# An antibody Fv against an HMA domain from Pasteurellaceae

The binder covered a helix, the loop leading into it and a neighbouring patch on an HMA domain-containing protein from Pasteurellaceae. All structures and binding outcomes came from computer prediction, with nothing measured at the bench.

Target, possibly one domain of the protein: MKKLIQFPVYVTLFCVMLLNPLHATENNEKHVVIQIKEMTCQLCAYLVNKALRDVKGVISTKASIKEHQVQVIAESDVDNETLKAAIYKLNYTPEIVSTEN

Starting Fv: VH: EVQLQQSGPELEKPGASVKISCMASGYTSTLALMNWVKQSNGKSLEWIGNILTSDDFTRYNQKFKDKATLTVDKSSSTAYMQLKSLTSEDSAVYYCAREELDEEKAEPEIYWGQGTSVTVSS VL: DIVMTQSPATLSVTPGDRVSLSCRASQSDVYLLHWYQQKSHESPRLLIKYTSSSGIPSRFSGSGSGSDFTLSINSVEPEDVGVYYCQNYYAVPATFGSGTKLEIK

Initially, the heavy chain lay over target Glu38, Thr40, Cys41, Gln42 and Tyr46, and the patch from Ser64 to His68. The light chain covered target Leu43 and Leu47. Numbering is sequential along each chain. Binder residues are labelled heavy or light, and the others belong to the target. Each variant was built on and compared with the incumbent, the best design so far.

## The heavy chain around Thr40, Gln42 and Ile65

The first variant paired heavy F57Y with heavy P108H. Heavy Phe57, in CDR-H2, had rested on Thr40, and heavy Pro108, in CDR-H3, on Gln42. Computed binding went down sharply. No reliable pose emerged, so neither the added hydroxyl nor the loss of proline's rigid ring could be singled out.

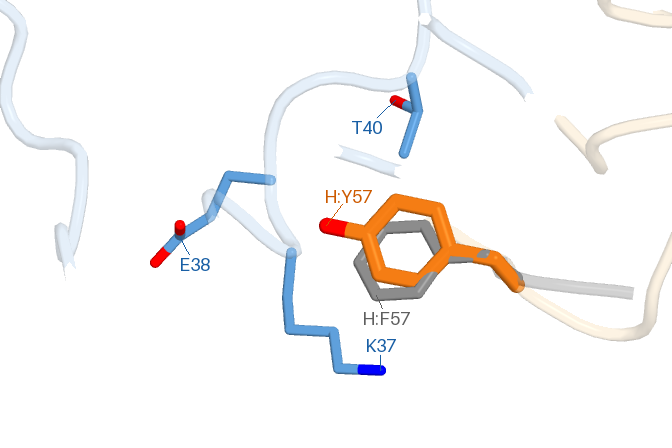
Heavy F57Y overlaid on the earlier pose near Lys37, Glu38 and Thr40, with the old side chain gray, the new one orange and target residues blue. Here and below, any dashes link polar atoms that lie close in one sampled model; only those that persist from model to model count as bonds in the text.

Heavy L52F and E103V changed two neighbours of Ile65. Heavy Leu52 had packed against it, while heavy Glu103 had touched Ser64 and Ile65 and hydrogen-bonded to the latter's backbone. This variant was far inferior by the score. Its placement was uncertain, though crowding by phenylalanine or loss of the polar contact could have contributed.

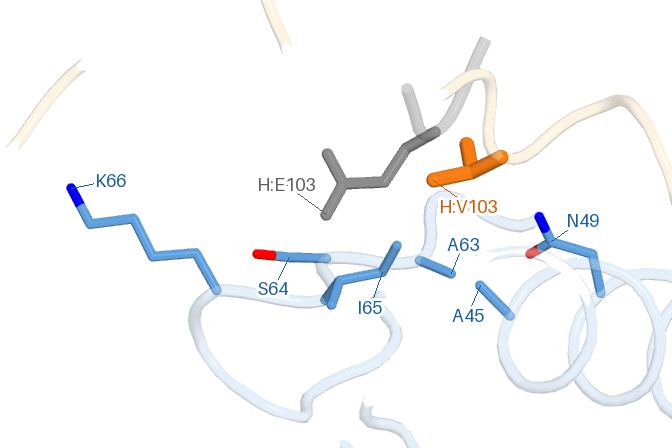
Heavy E103V near Ser64, Ile65 and Lys66.

Heavy D55Q and L101T came next. Heavy Asp55 had hydrogen-bonded to His68, and heavy Leu101 had lain against Gln42 and Ile65. Computed binding fell steeply, and the model settled on no dependable arrangement. Glutamine, longer and uncharged, may have suited His68 poorly, or threonine may have been too short for its site.

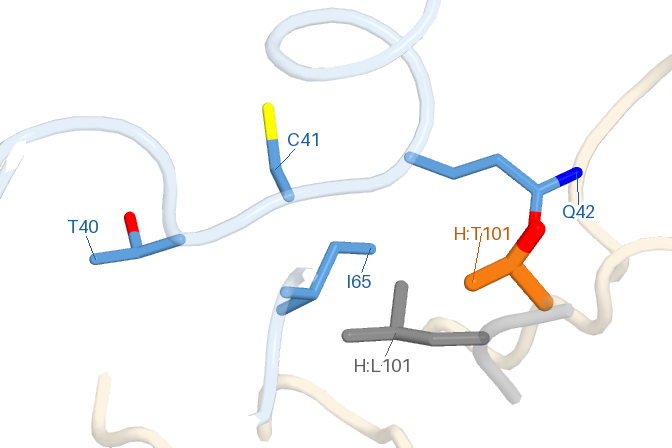
Heavy L101T overlaid on the earlier pose by Thr40, Cys41, Gln42 and Ile65.

Heavy L31I and L101F kept both positions hydrophobic. Heavy Leu31, in CDR-H1, had contacted Ile65 and Lys66, and heavy Leu101 had touched Gln42 and Ile65. The pair was inferior by the score. The pose was too doubtful to interpret, but hydrophobic character alone seemed insufficient.

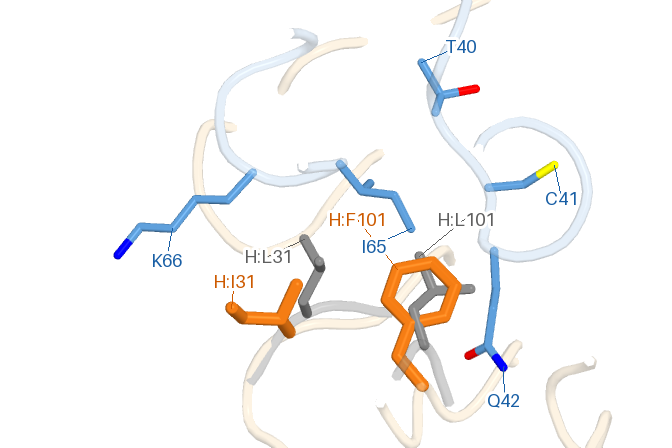
Heavy L101F and L31I with Thr40, Cys41, Gln42, Ile65 and Lys66.

## CDR-H3 and its neighbouring loops

Heavy A106L and P108S replaced an alanine touching Tyr46 and the proline against Gln42. Computed binding stayed about level, and the incumbent was retained. Heavy Leu106 still met Tyr46, while heavy Ser108 only grazed Gln42. Proline was apparently dispensable here, unless the larger leucine offset its loss.

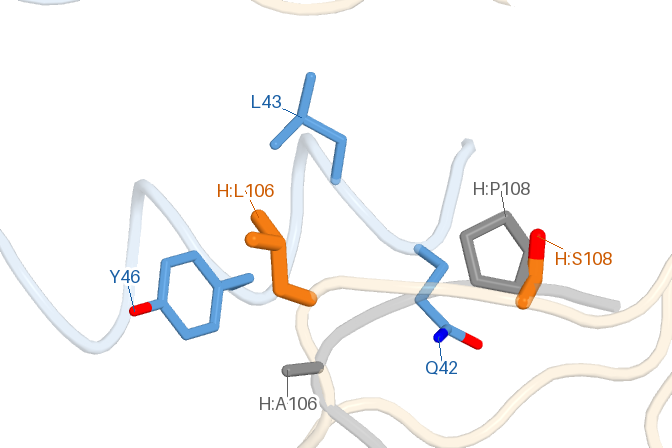
Heavy A106L and P108S beside Gln42, Leu43 and Tyr46.

Heavy L31M and P108Q put flexible side chains in place of the leucine on Ile65 and Lys66 and the proline on Gln42. Computed binding went down. With no trustworthy pose, the cause remained open.

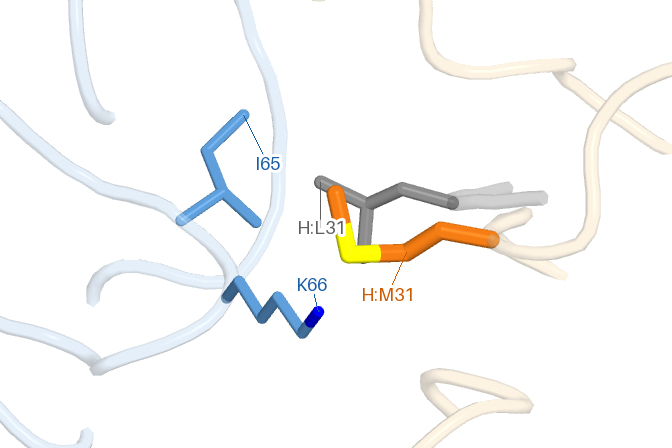
Heavy L31M next to Ile65 and Lys66.

Heavy F57Y returned alongside heavy L101N, changing the ring on Thr40 and the leucine against Gln42 and Ile65. The variant was superior by the score and became the incumbent.

Heavy Tyr57 spread across Lys37, Glu38, Thr40 and His68. Heavy Asn101 still touched Ile65 and now hydrogen-bonded to the backbone of Thr40 and Gln42. An amide can both donate and accept hydrogen bonds, which probably suited this exposed backbone, although neither change was tested alone. Elsewhere, heavy Leu33 moved from Cys41 to Thr40, heavy Ala106 left Tyr46, light Tyr31 gained Leu90, and light Leu32 gained Leu47.

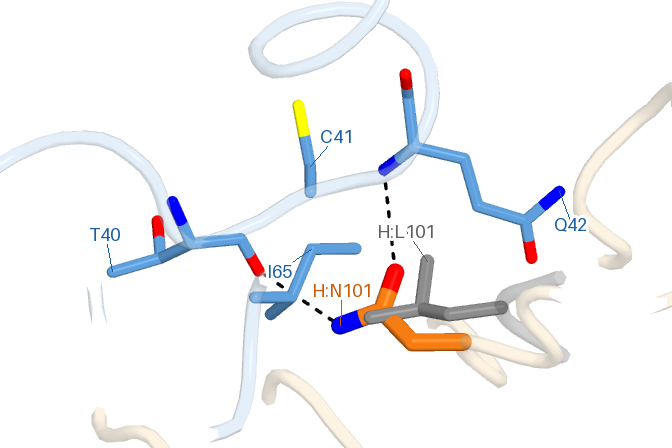
Heavy L101N among Thr40, Cys41, Gln42 and Ile65.

## CDR-L3 and the loop before the helix

Heavy L33N was combined with light Y90F. Heavy Leu33 had packed on Thr40. Light Tyr90 had lain on Leu47 and Leu90, hydrogen-bonding to the backbone of Lys89 and Leu90. The result was inferior by the score. Heavy Asn33 bonded to the Thr40 backbone, while light Phe90 lost the tyrosine's bonds but added Tyr92 to its packing. The new hydrogen bond may not have repaid the loss of leucine's nonpolar contact.

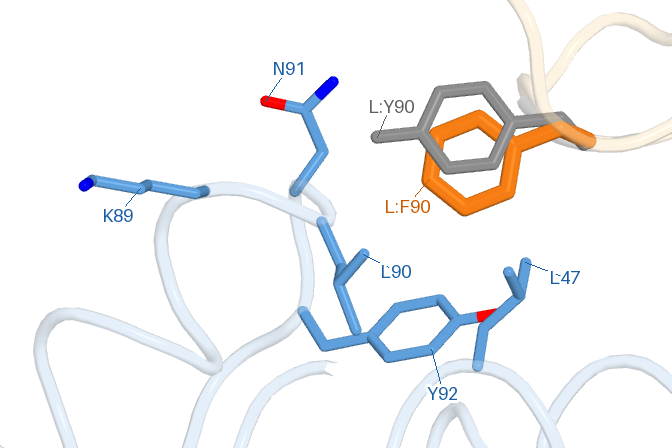
Light Y90F with Leu47, Lys89, Leu90 and Tyr92.

Heavy D102Y and light Y89W each added bulk. Heavy Asp102 had bonded to Gln42 through its backbone, and light Tyr89 had touched Cys41. Computed binding dropped. Heavy Tyr102 kept the backbone bond, but light Trp89 lay on Leu43 instead of Cys41, and light Tyr31 lost Leu90. The larger indole may have nudged the light chain out of position.

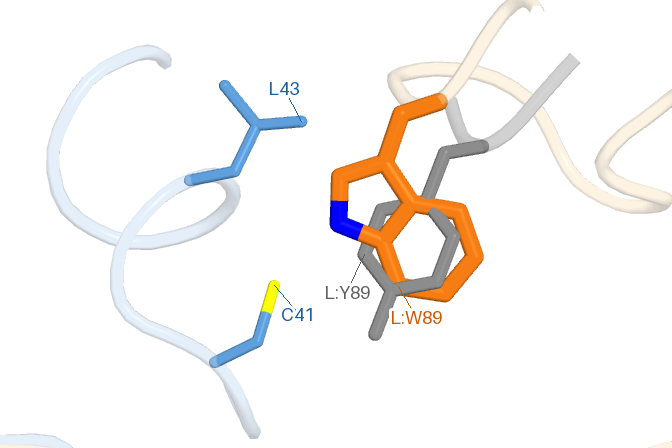
Light Y89W near Cys41 and Leu43.

## The CDR-H2 edge

Heavy L31K and Y57R placed positive charges where leucine had touched Ile65 and tyrosine had covered Lys37, Glu38, Thr40 and His68. By the score, the variant was greatly inferior. It had no credible pose. Repulsion from Lys66 or Lys37 was conceivable, as was loss of packing.

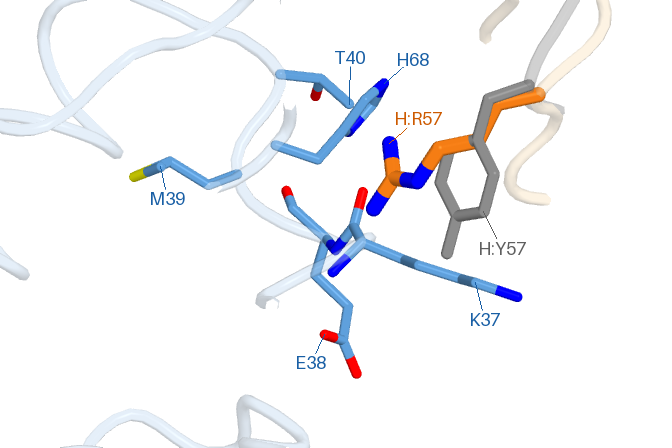
Heavy Y57R overlaid on the earlier pose by Lys37, Glu38, Thr40 and His68.

Heavy Y57V and P108I exchanged that same tyrosine, and the proline now resting on Leu43, for branched aliphatic residues. Computed binding went far down, and the complex could not be placed with confidence. Valine probably could not span the surface the ring had covered, though isoleucine may have shared the cost.

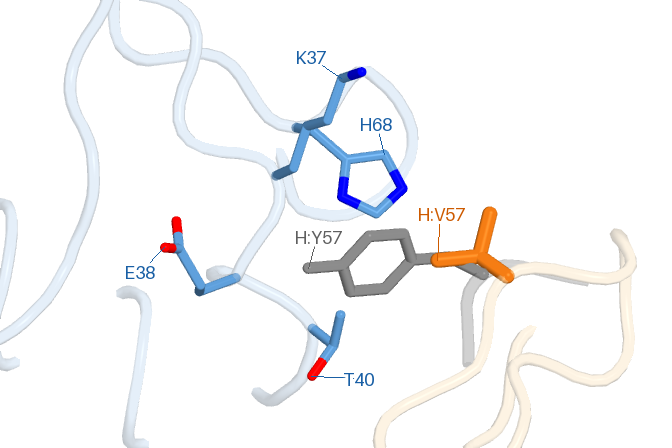
Heavy Y57V overlaid on the earlier pose near Lys37, Glu38, Thr40 and His68.

Heavy R59P and E107W replaced an arginine lying against Glu38 and a glutamate just brushing Gln42. The pair proved much inferior by the score. No convincing pose was found. Proline removed a positive charge beside Glu38 and could have distorted the binder's backbone, while tryptophan added considerable bulk.

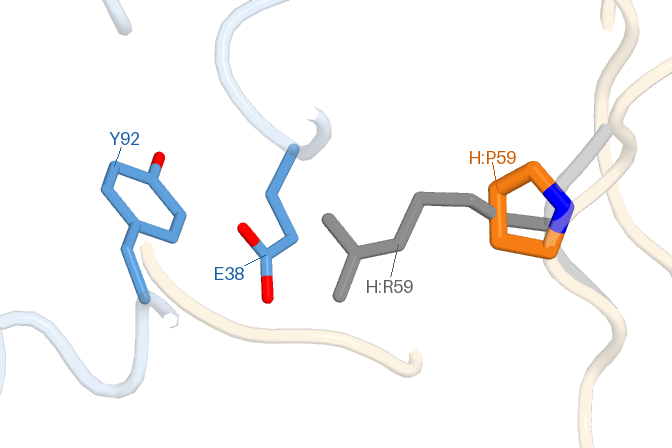
Heavy R59P overlaid on the earlier pose with Glu38 and Tyr92.

## Both chains around the helix

Heavy E99Y accompanied another use of light Y90F. Heavy Glu99 had only skimmed Cys41 and Gln42, while light Tyr90 had packed on Leu47 and Leu90 and bonded to the backbone of Lys89 and Leu90. Computed binding went up, making this variant the incumbent.

Light Phe90 nestled among Cys44, Leu47, Leu90 and Tyr92, a largely nonpolar cluster suited to a plain aromatic ring. Light Tyr31 picked up a bond to the Lys89 backbone. Heavy Tyr99 made no consistent target contact, so any contribution was probably indirect. Since light Y90F had also appeared in an inferior variant, its effect could not be separated from its partners'.

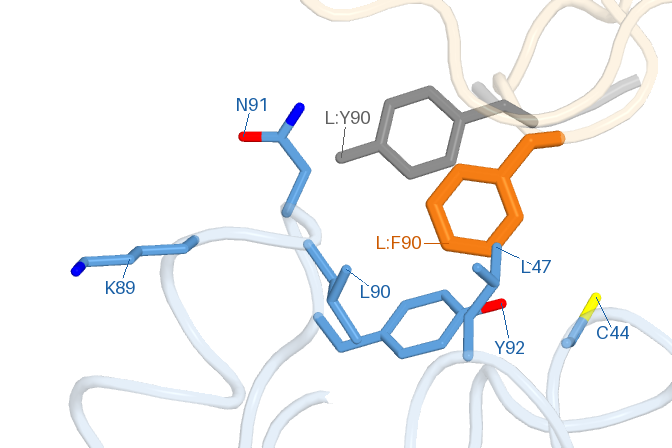
Light Y90F among Cys44, Leu47, Leu90 and Tyr92.

Heavy L33T and light Y89L shrank the residues touching Thr40 and Cys41, respectively. A large fall in computed binding followed. Heavy Thr33 bonded to the Thr40 backbone and touched Cys41, while light Leu89 lay on Leu43. Heavy Asn101 lost its Thr40 bond and Cys41 contact, and light Tyr31 lost its Lys89 bond. New contacts, including heavy Glu103 with the Lys66 backbone and light Tyr31 with Lys50, apparently did not compensate. Threonine may have competed with heavy Asn101 for Thr40.

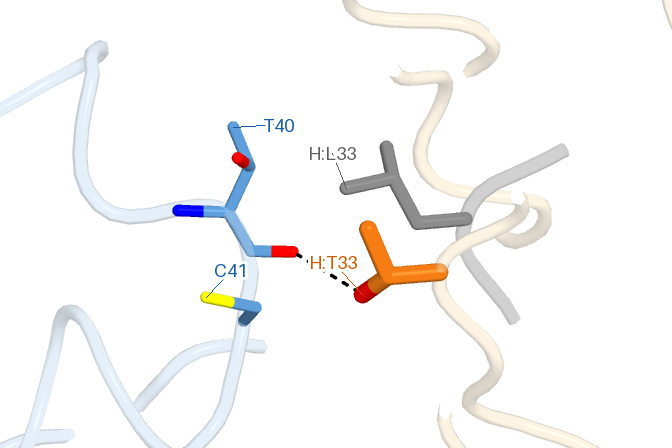
Heavy L33T beside Thr40 and Cys41.

Heavy Y57W and light Y50L changed the tyrosine over Lys37, Thr40 and His68 and the CDR-L2 tyrosine on Leu43 and Tyr46. This variant was inferior by the score. The Fv took a different pose, with heavy Trp57 on Lys89 and light Leu50 on Lys37 and Glu38. One or both tyrosines may have helped hold the previous orientation.

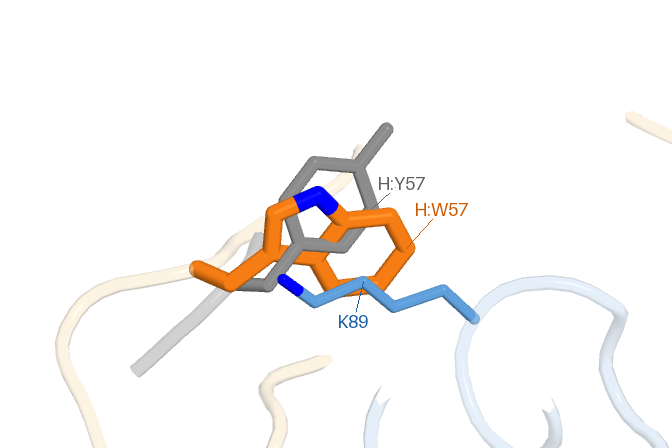
Heavy Y57W near Lys89, with the earlier binder overlaid on the new pose.

## What the target wanted

The best design carried heavy F57Y, E99Y and L101N with light Y90F. It was far superior to the start by the score, with a moderately confident predicted interface.

Final Fv: VH: EVQLQQSGPELEKPGASVKISCMASGYTSTLALMNWVKQSNGKSLEWIGNILTSDDYTRYNQKFKDKATLTVDKSSSTAYMQLKSLTSEDSAVYYCARYENDEEKAEPEIYWGQGTSVTVSS VL: DIVMTQSPATLSVTPGDRVSLSCRASQSDVYLLHWYQQKSHESPRLLIKYTSSSGIPSRFSGSGSGSDFTLSINSVEPEDVGVYYCQNYFAVPATFGSGTKLEIK

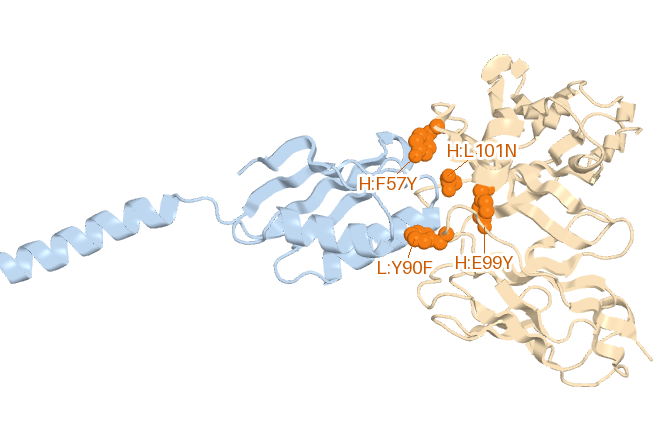
The whole final complex, with the target pale blue, the binder pale orange and side chains differing from the start as orange spheres.

The predictions favored polar recognition around Thr40 and Gln42. A small amide at heavy 101 bonded to their backbone, while the backbones of heavy Asp102 and Lys105 held Gln42. Beside these, heavy Tyr57 covered Lys37, Thr40 and His68, flanked by heavy Asp55 on His68 and heavy Arg59 on Glu38. Leucines at heavy 33 and 52 supplied packing on Thr40.

The helix and adjoining Leu90 favored aromatic and nonpolar partners: light Phe90, Tyr31, Leu32 and Tyr50, with light Tyr89 at Cys41. Light Asp29 added a hydrogen bond to Asn91.

The predictions argued against polar residues at heavy 33, even with a new hydrogen bond, and against replacing heavy Leu31, heavy Tyr57 or light Tyr89. Because every change came in a pair, these preferences remained inferences about individual positions.